Side-chain replacements in a minibinder against a Chromatiaceae tail protein

The target is a tail protein from Chromatiaceae: MSTQAQRILDQLVVWLEEIQTANGYHTDAGLEVRTEQDRNDAPLEPCLLLLDEDASYNPATSGRRGTWSQTYTIEALVHDDGAGRRLAREVLADIHRALSRRLTDWPPTAGVSSMRESTREIPRRPSDSDWLTPSVTIDIDFVDKED

The starting minibinder is: SLEEIERIRAKYEALRAEGEALAANAPPPPPPPGVQKTLETLRRYYERSRGNPEKALKYRLKMVELAVKSGQPELFREAAEGLEQDYREARAAQ

Predicted complex (target, then binder):
Amino acid sequence: MSTQAQRILDQLVVWLEEIQTANGYHTDAGLEVRTEQDRNDAPLEPCLLLLDEDASYNPATSGRRGTWSQTYTIEALVHDDGAGRRLAREVLADIHRALSRRLTDWPPTAGVSSMRESTREIPRRPSDSDWLTPSVTIDIDFVDKED
Amino acid sequence: SLEEIERIRAKYEALRAEGEALAANAPPPPPPPGVQKTLETLRRYYERSRGNPEKALKYRLKMVELAVKSGQPELFREAAEGLEQDYREARAAQ
């Protein structure tokens, strides 16, 4: 049986995989959504890397179960041949659309009580790179079901 | 891994009946907007994955899914034939 964290991550992948021009999005970034960093593959672009980052725990009290507040980053890999920041903005908009208004769509077993987009950025491309790495940070609060 | 290759095969078999039904004696519907663009992206990803049989098989499955969802019988036939060939090659590599 998968962990609660894995089930939440898997659901995010399902929603991000909708990001295809065939589905009415601006980009095809959802054709490759990774949850592990892979050092040996040729770059695919645009593609997404979804990583769970830091979490904080609010322990149970009388009458209330413990909760997690988990941060995620969703980083895209975008080729920059002179118009990459436009494509980066499109990928970030697609991520926003794919995840917007999903709070009621979480399965009850996930225990999710809130999901919010906290930051976004498009870092300046390093001068020796052909790639931009735009990202979105989201925060998810969920009730601990494994205590 | 063999487990992932077999999972991809099982997903294909679940779609196979729907895909074959697209070849019924009716004109295909026009493709939805963006289907051609997603297909072009999938072909590019497939070509970059020719050294990795498991990844190549994954992109073939995505082409089958696209064909079924968009009601495209010629795309389905091409993607299904490619998937069956790539499955045999991926099994042999295990």

All the structures and binding outcomes that follow come from computation, and none has been measured.

1. The binder's Arg48, in helix 2, hydrogen-bonds to the target's Pro43 backbone, rests against Leu44 and forms a salt bridge with Glu45. Could you say whether p.Arg48Lys is a favourable change? It is predicted to be neutral, so the starting design remains the baseline. Lysine keeps the Pro43 and Leu44 contacts but drops the salt bridge, which suggests that this charge pair contributes little.

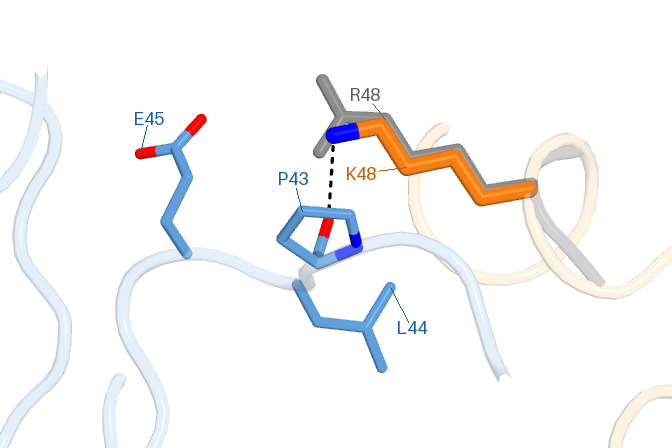
The p.Arg48Lys site, with the old side chain in gray, the new one in orange, and target Pro43, Leu44 and Glu45 in blue. In every panel, a dashed line is a polar contact in that particular model; the discussion ignores those that don't recur across predictions.

2. In helix 3, the binder's Tyr59 hydrogen-bonds to target Glu32 and leans on Leu44. Is the p.Tyr59Phe candidate expected to keep, gain or lose binding? It is expected to gain, and becomes the baseline. Phenylalanine retains the Leu44 contact without the hydrogen bond, and binder Lys55 no longer sits near the like-charged target Arg34. Easing that repulsion may help, as may removing a hydroxyl that is costly to bury.

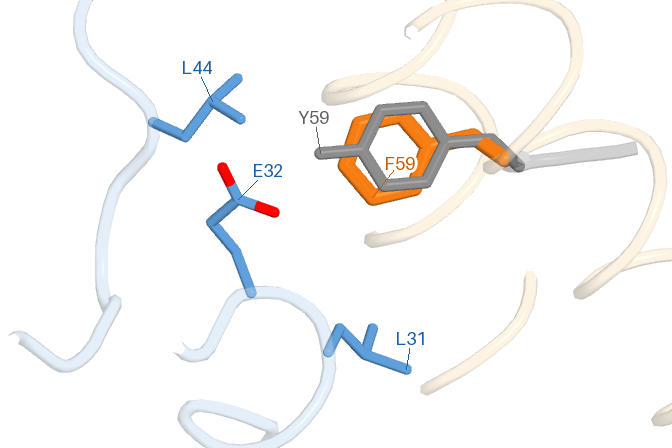
The p.Tyr59Phe replacement beside target Leu31, Glu32 and Leu44.

3. On binder helix 2, Thr41 hydrogen-bonds to target Asp28 and nestles against it and Leu31, while Ser49 only grazes target Leu44. Does p.Thr41Tyr + p.Ser49Met improve binding, or is it a liability? It is a predicted liability and is set aside. The methionine reaches Leu44 and the tyrosine lies against target Asp28 and Pro46, but threonine's hydrogen bond and Leu31 contact disappear, along with the salt bridge from binder Arg44 to target Glu45. The added bulk apparently fails to repay those losses.

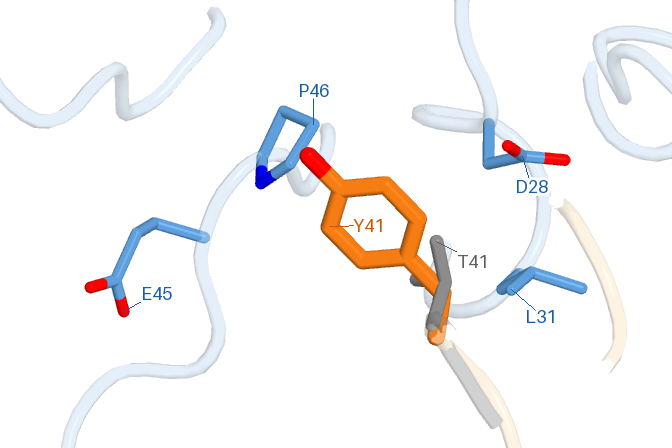
The p.Thr41Tyr replacement with target Asp28, Leu31, Glu45 and Pro46.

4. The binder's Arg44, also in helix 2, engages both the backbone and the charge of target Glu45, and Arg48 contacts target Pro43, Leu44 and Glu45. Is binding impaired by p.Arg44Trp + p.Arg48Gln? Yes, modelled binding is impaired, and the baseline stands. Both new side chains settle against Leu44, but the polar contacts of the arginines vanish. Removing both positive charges beside an acidic loop is a plausible cause, despite a new salt bridge from binder Lys37 to target Asp28.

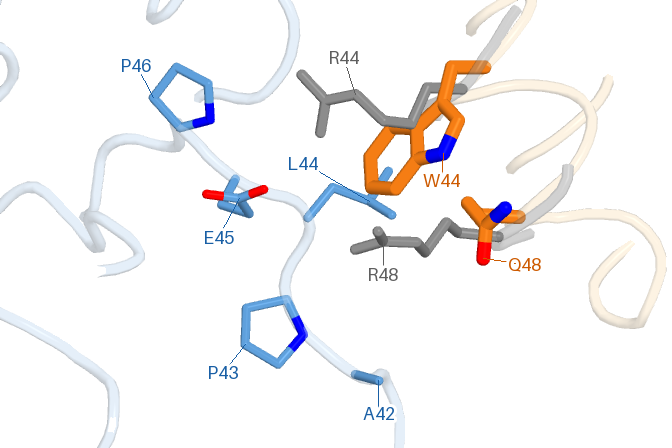
The p.Arg44Trp + p.Arg48Gln replacements along the target stretch from Ala42 to Pro46.

5. While binder Arg44 holds target Glu45, Lys69 in binder helix 3 hydrogen-bonds to target Asn23. Might I ask whether p.Arg44Phe + p.Lys69Trp is favourable? The prediction is neither favourable nor harmful, and the pair is not kept. Phenylalanine only brushes Glu45, which also loses its hydrogen bond with binder Tyr45 and its salt bridge with binder Arg48. Tryptophan rests on target Ala22. That packing may offset the losses, or the lost contacts may be worth little.

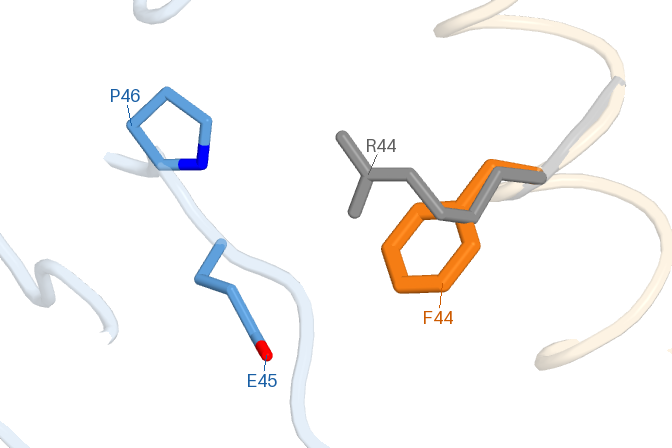
The p.Arg44Phe replacement near target Glu45 and Pro46.

6. Ala26 lies in a binder loop with no lasting target contact, and binder Arg48 still meets target Pro43, Leu44 and Glu45. Would you expect p.Ala26Val + p.Arg48Lys to keep, gain or lose binding? A gain is predicted, and both replacements join Phe59 in the baseline. Valine makes no stable contact either, and lysine again keeps Pro43 and Leu44 without the salt bridge. The contacts do not explain the gain. Lysine alone is neutral in the starting design, which hints at an indirect role for valine, but the background now differs.

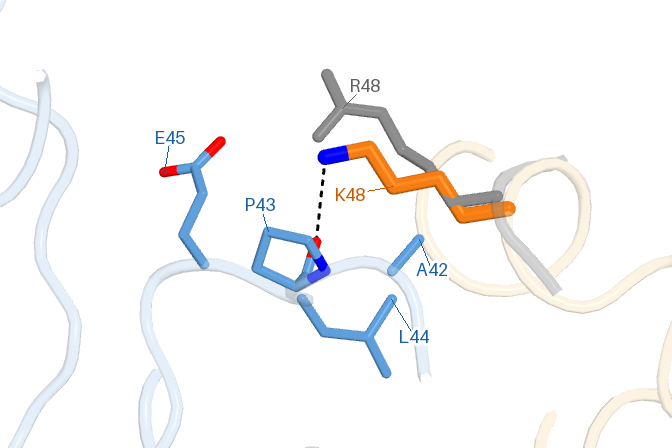
The p.Arg48Lys replacement facing target Ala42, Pro43, Leu44 and Glu45.

7. Tyr45, in binder helix 2, lies against target Leu31, Leu44 and Glu45 and hydrogen-bonds to the Glu45 and Pro46 backbone. Lys55, in binder helix 3, pairs with target Glu32 and Asp41. Is p.Tyr45Asp + p.Lys55Arg an improvement or a liability? It is a severe computed liability and is dropped. Aspartate keeps only Leu44. Arginine retains Glu32 and reaches target Ala42 and Leu44, but loses Asp41 and approaches the target's positive Arg34. Binder Arg44 and Lys58 lose their salt bridges too. Trading a well-packed ring for a small acid on an acidic surface probably contributes.

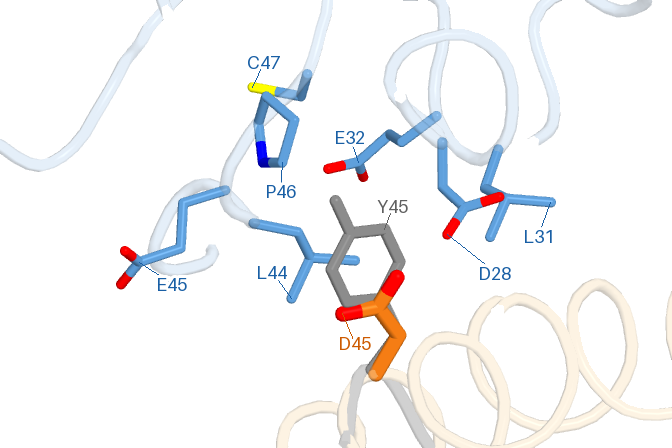
The p.Tyr45Asp replacement among target residues including Leu31, Leu44, Glu45 and Pro46.

8. Consider binder Lys55 alone, with its salt bridges to target Glu32 and Asp41. Does p.Lys55Asp impair binding? Yes, predicted binding weakens, so lysine stays. Aspartate finds no steady partner, and added hydrogen bonds from binder Gly34 and Thr38 to target Thr21 do not make up the difference. A short, negative side chain seems poorly suited to this acidic patch.

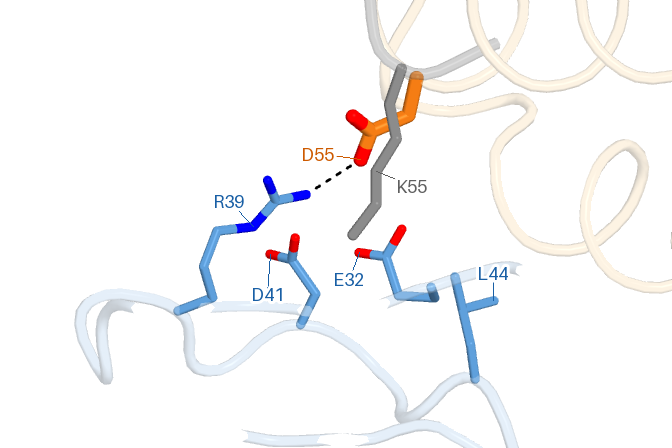
The p.Lys55Asp replacement with target Glu32, Arg39, Asp41 and Leu44.

9. Binder Thr41 hydrogen-bonds to target Asp28 and touches Leu31, while Lys58 in binder helix 3 forms a salt bridge with target Glu32. Could you tell me whether p.Thr41Ala + p.Lys58Leu is favourable? No, it is modelled as unfavourable, and the baseline holds. Alanine merely rests against Asp28, and leucine has no lasting contact. Either lost polar interaction could account for the decline, which comes despite extra binder contacts with target Gln20 and Thr21.

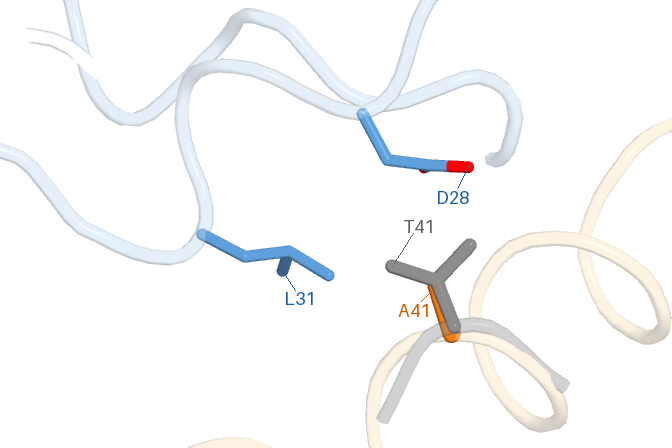
The p.Thr41Ala replacement next to target Asp28 and Leu31.

10. Thr38, in binder helix 2, hydrogen-bonds to target Asp28 and the backbone of Thr21 and Ala22, and fits against Ala22 and Leu31. Binder Thr41 shares Asp28 and Leu31. Should p.Thr38Val + p.Thr41Ala keep, gain or lose binding? It is expected to lose heavily and is discarded. The candidate cannot be placed reliably on the target, so its contacts are unknown. Valine is close to threonine in shape, which points to the missing hydroxyls, though the two positions cannot be separated here.

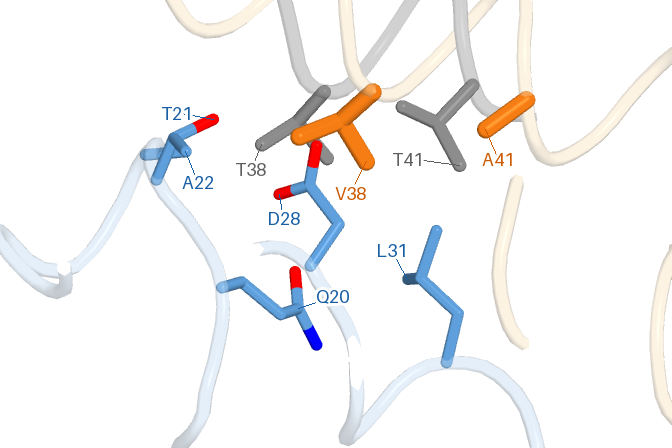
The p.Thr38Val + p.Thr41Ala replacements with target Gln20, Thr21, Ala22, Asp28 and Leu31.

11. On binder helix 2, Lys37 lies against target Thr21 and Arg44 holds target Glu45. Does p.Lys37Ser + p.Arg44Asn help binding, or is it a liability? It is predicted to be a major liability and is not carried forward. The binder docks differently, with serine just skimming target Ala22 and asparagine lacking a steady partner. Since Arg44 gives way without net cost in candidate 5, its removal alone is an incomplete explanation. Shortening both side chains may leave the helix poorly braced.

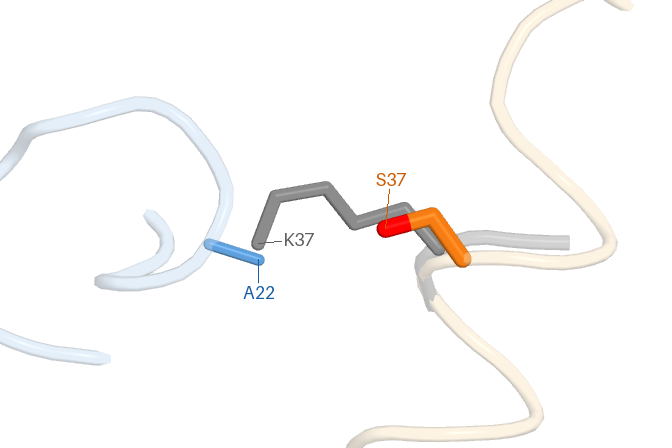
The p.Lys37Ser replacement near target Ala22, with the old binder superimposed on the candidate's pose.

12. Return to binder Thr38, hydrogen-bonded to target Thr21, Ala22 and Asp28. Is binding impaired by p.Thr38Trp? Yes, computed binding is greatly impaired, and threonine remains. No trustworthy bound arrangement emerges. A large indole presumably can neither fit this close to the target's loop nor reproduce the hydroxyl's hydrogen bonds.

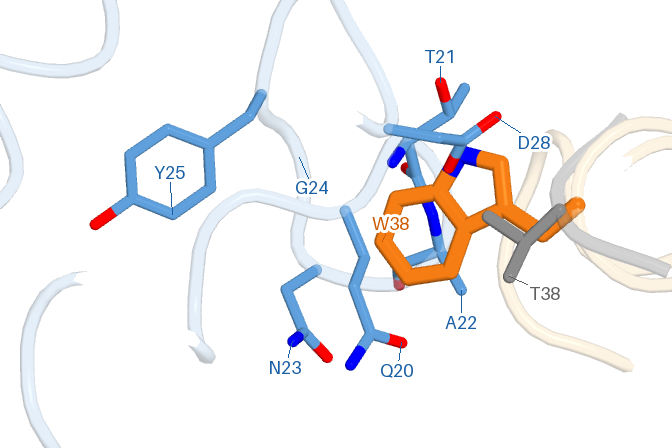
The p.Thr38Trp candidate overlaid on the baseline's pose, with target Gln20 through Tyr25 and Asp28.

13. Binder Tyr45 spans target Leu31, Leu44 and Glu45 while bonding to the Glu45 and Pro46 backbone. Would you call p.Tyr45Gln a favourable change? No, the prediction is strongly unfavourable, and tyrosine is kept. Glutamine preserves only the Pro46 hydrogen bond. Binder Arg44 also loses its backbone bond to target Glu45, and binder Lys58 its salt bridge. Together with candidate 7, this suggests that a polar group cannot substitute for the ring's packing.

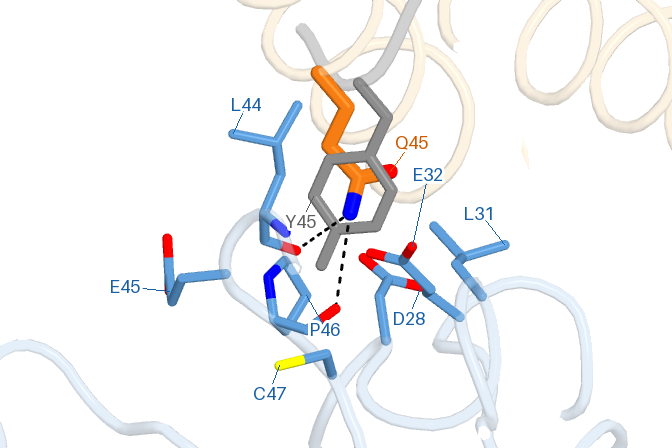
The p.Tyr45Gln replacement amid target residues including Leu31, Leu44, Glu45 and Pro46.

14. Binder Thr38 bonds to target Thr21, Ala22 and Asp28, and binder Lys48 meets target Pro43 and Leu44. Is p.Thr38Ala + p.Lys48Ala likely to keep, gain or lose binding? A large loss is predicted, leaving the baseline unchanged. The new Ala38 touches only target Leu31, Ala48 hardly reaches target Leu44, and binder Tyr45 slips off Leu31. The result fits a need for threonine's hydroxyl, although trimming the lysine may share the blame.

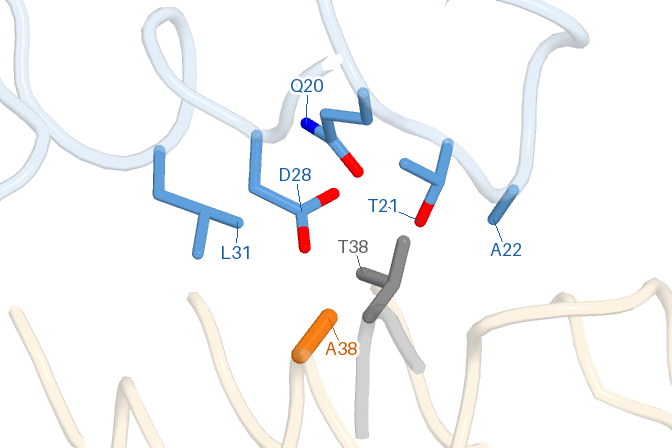
The p.Thr38Ala replacement beside target Gln20, Thr21, Ala22, Asp28 and Leu31.

15. Gly34, in the binder loop before helix 2, makes a backbone-to-backbone hydrogen bond with target Ala22, and binder Lys55 pairs with target Glu32 and Asp41. Does p.Gly34Lys + p.Lys55Glu improve binding, or is it a liability? It is modelled as a serious liability and is rejected. The new Lys34 keeps the Ala22 bond and adds one from its backbone to target Thr21, whereas Glu55 loses the salt bridges and faces the target's negative Glu32. Repulsion is a likely cause, though losing glycine's flexibility could also matter.

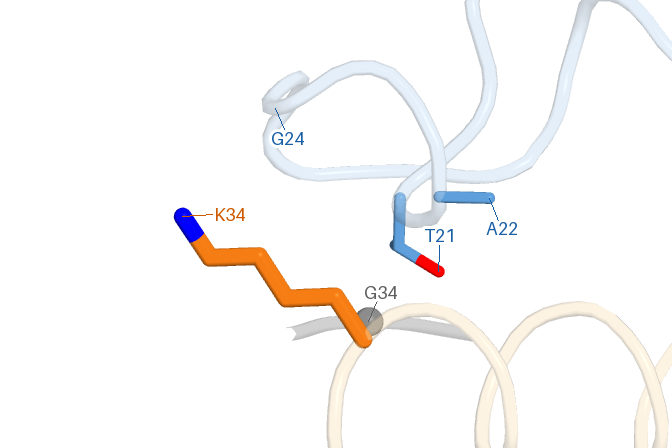
The p.Gly34Lys replacement with target Thr21, Ala22 and Gly24.

The best design overall is candidate 6, which carries p.Ala26Val + p.Arg48Lys + p.Tyr59Phe. It is predicted to bind far better than the start, with a confidently modelled interface.

Its sequence is: SLEEIERIRAKYEALRAEGEALAANVPPPPPPPGVQKTLETLRRYYEKSRGNPEKALKFRLKMVELAVKSGQPELFREAAEGLEQDYREARAAQ

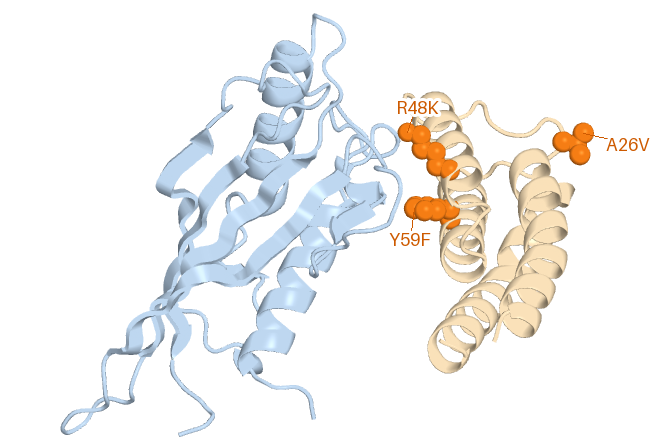
The whole final complex, with the target in pale blue, the binder in pale orange and the side chains that differ from the start as orange spheres.

What, then, does this target want from a binder? The predictions favour an interface carried by binder positions 38 and 45 on helix 2. Position 38 suits a small, hydroxyl-bearing threonine that bonds to target Thr21, Ala22 and Asp28. Position 45 suits a tyrosine that covers target Leu31 and Leu44 and reaches the nearby backbone. Binder Thr41 appears to support them, although it is only ever replaced alongside another residue.

Around this core, the predictions favour positive side chains facing the target's acids, most clearly binder Lys55 against target Glu32 and Asp41, and possibly binder Lys58. The binder does better with phenylalanine than tyrosine at 59, accepts lysine or arginine at 48, and may benefit indirectly from valine at 26. The changes to avoid are bulk or hydroxyl loss at 38, removal of the ring at 45, an acid at 55, shortening 37 and 44 together, and removing the positive charge from both 44 and 48.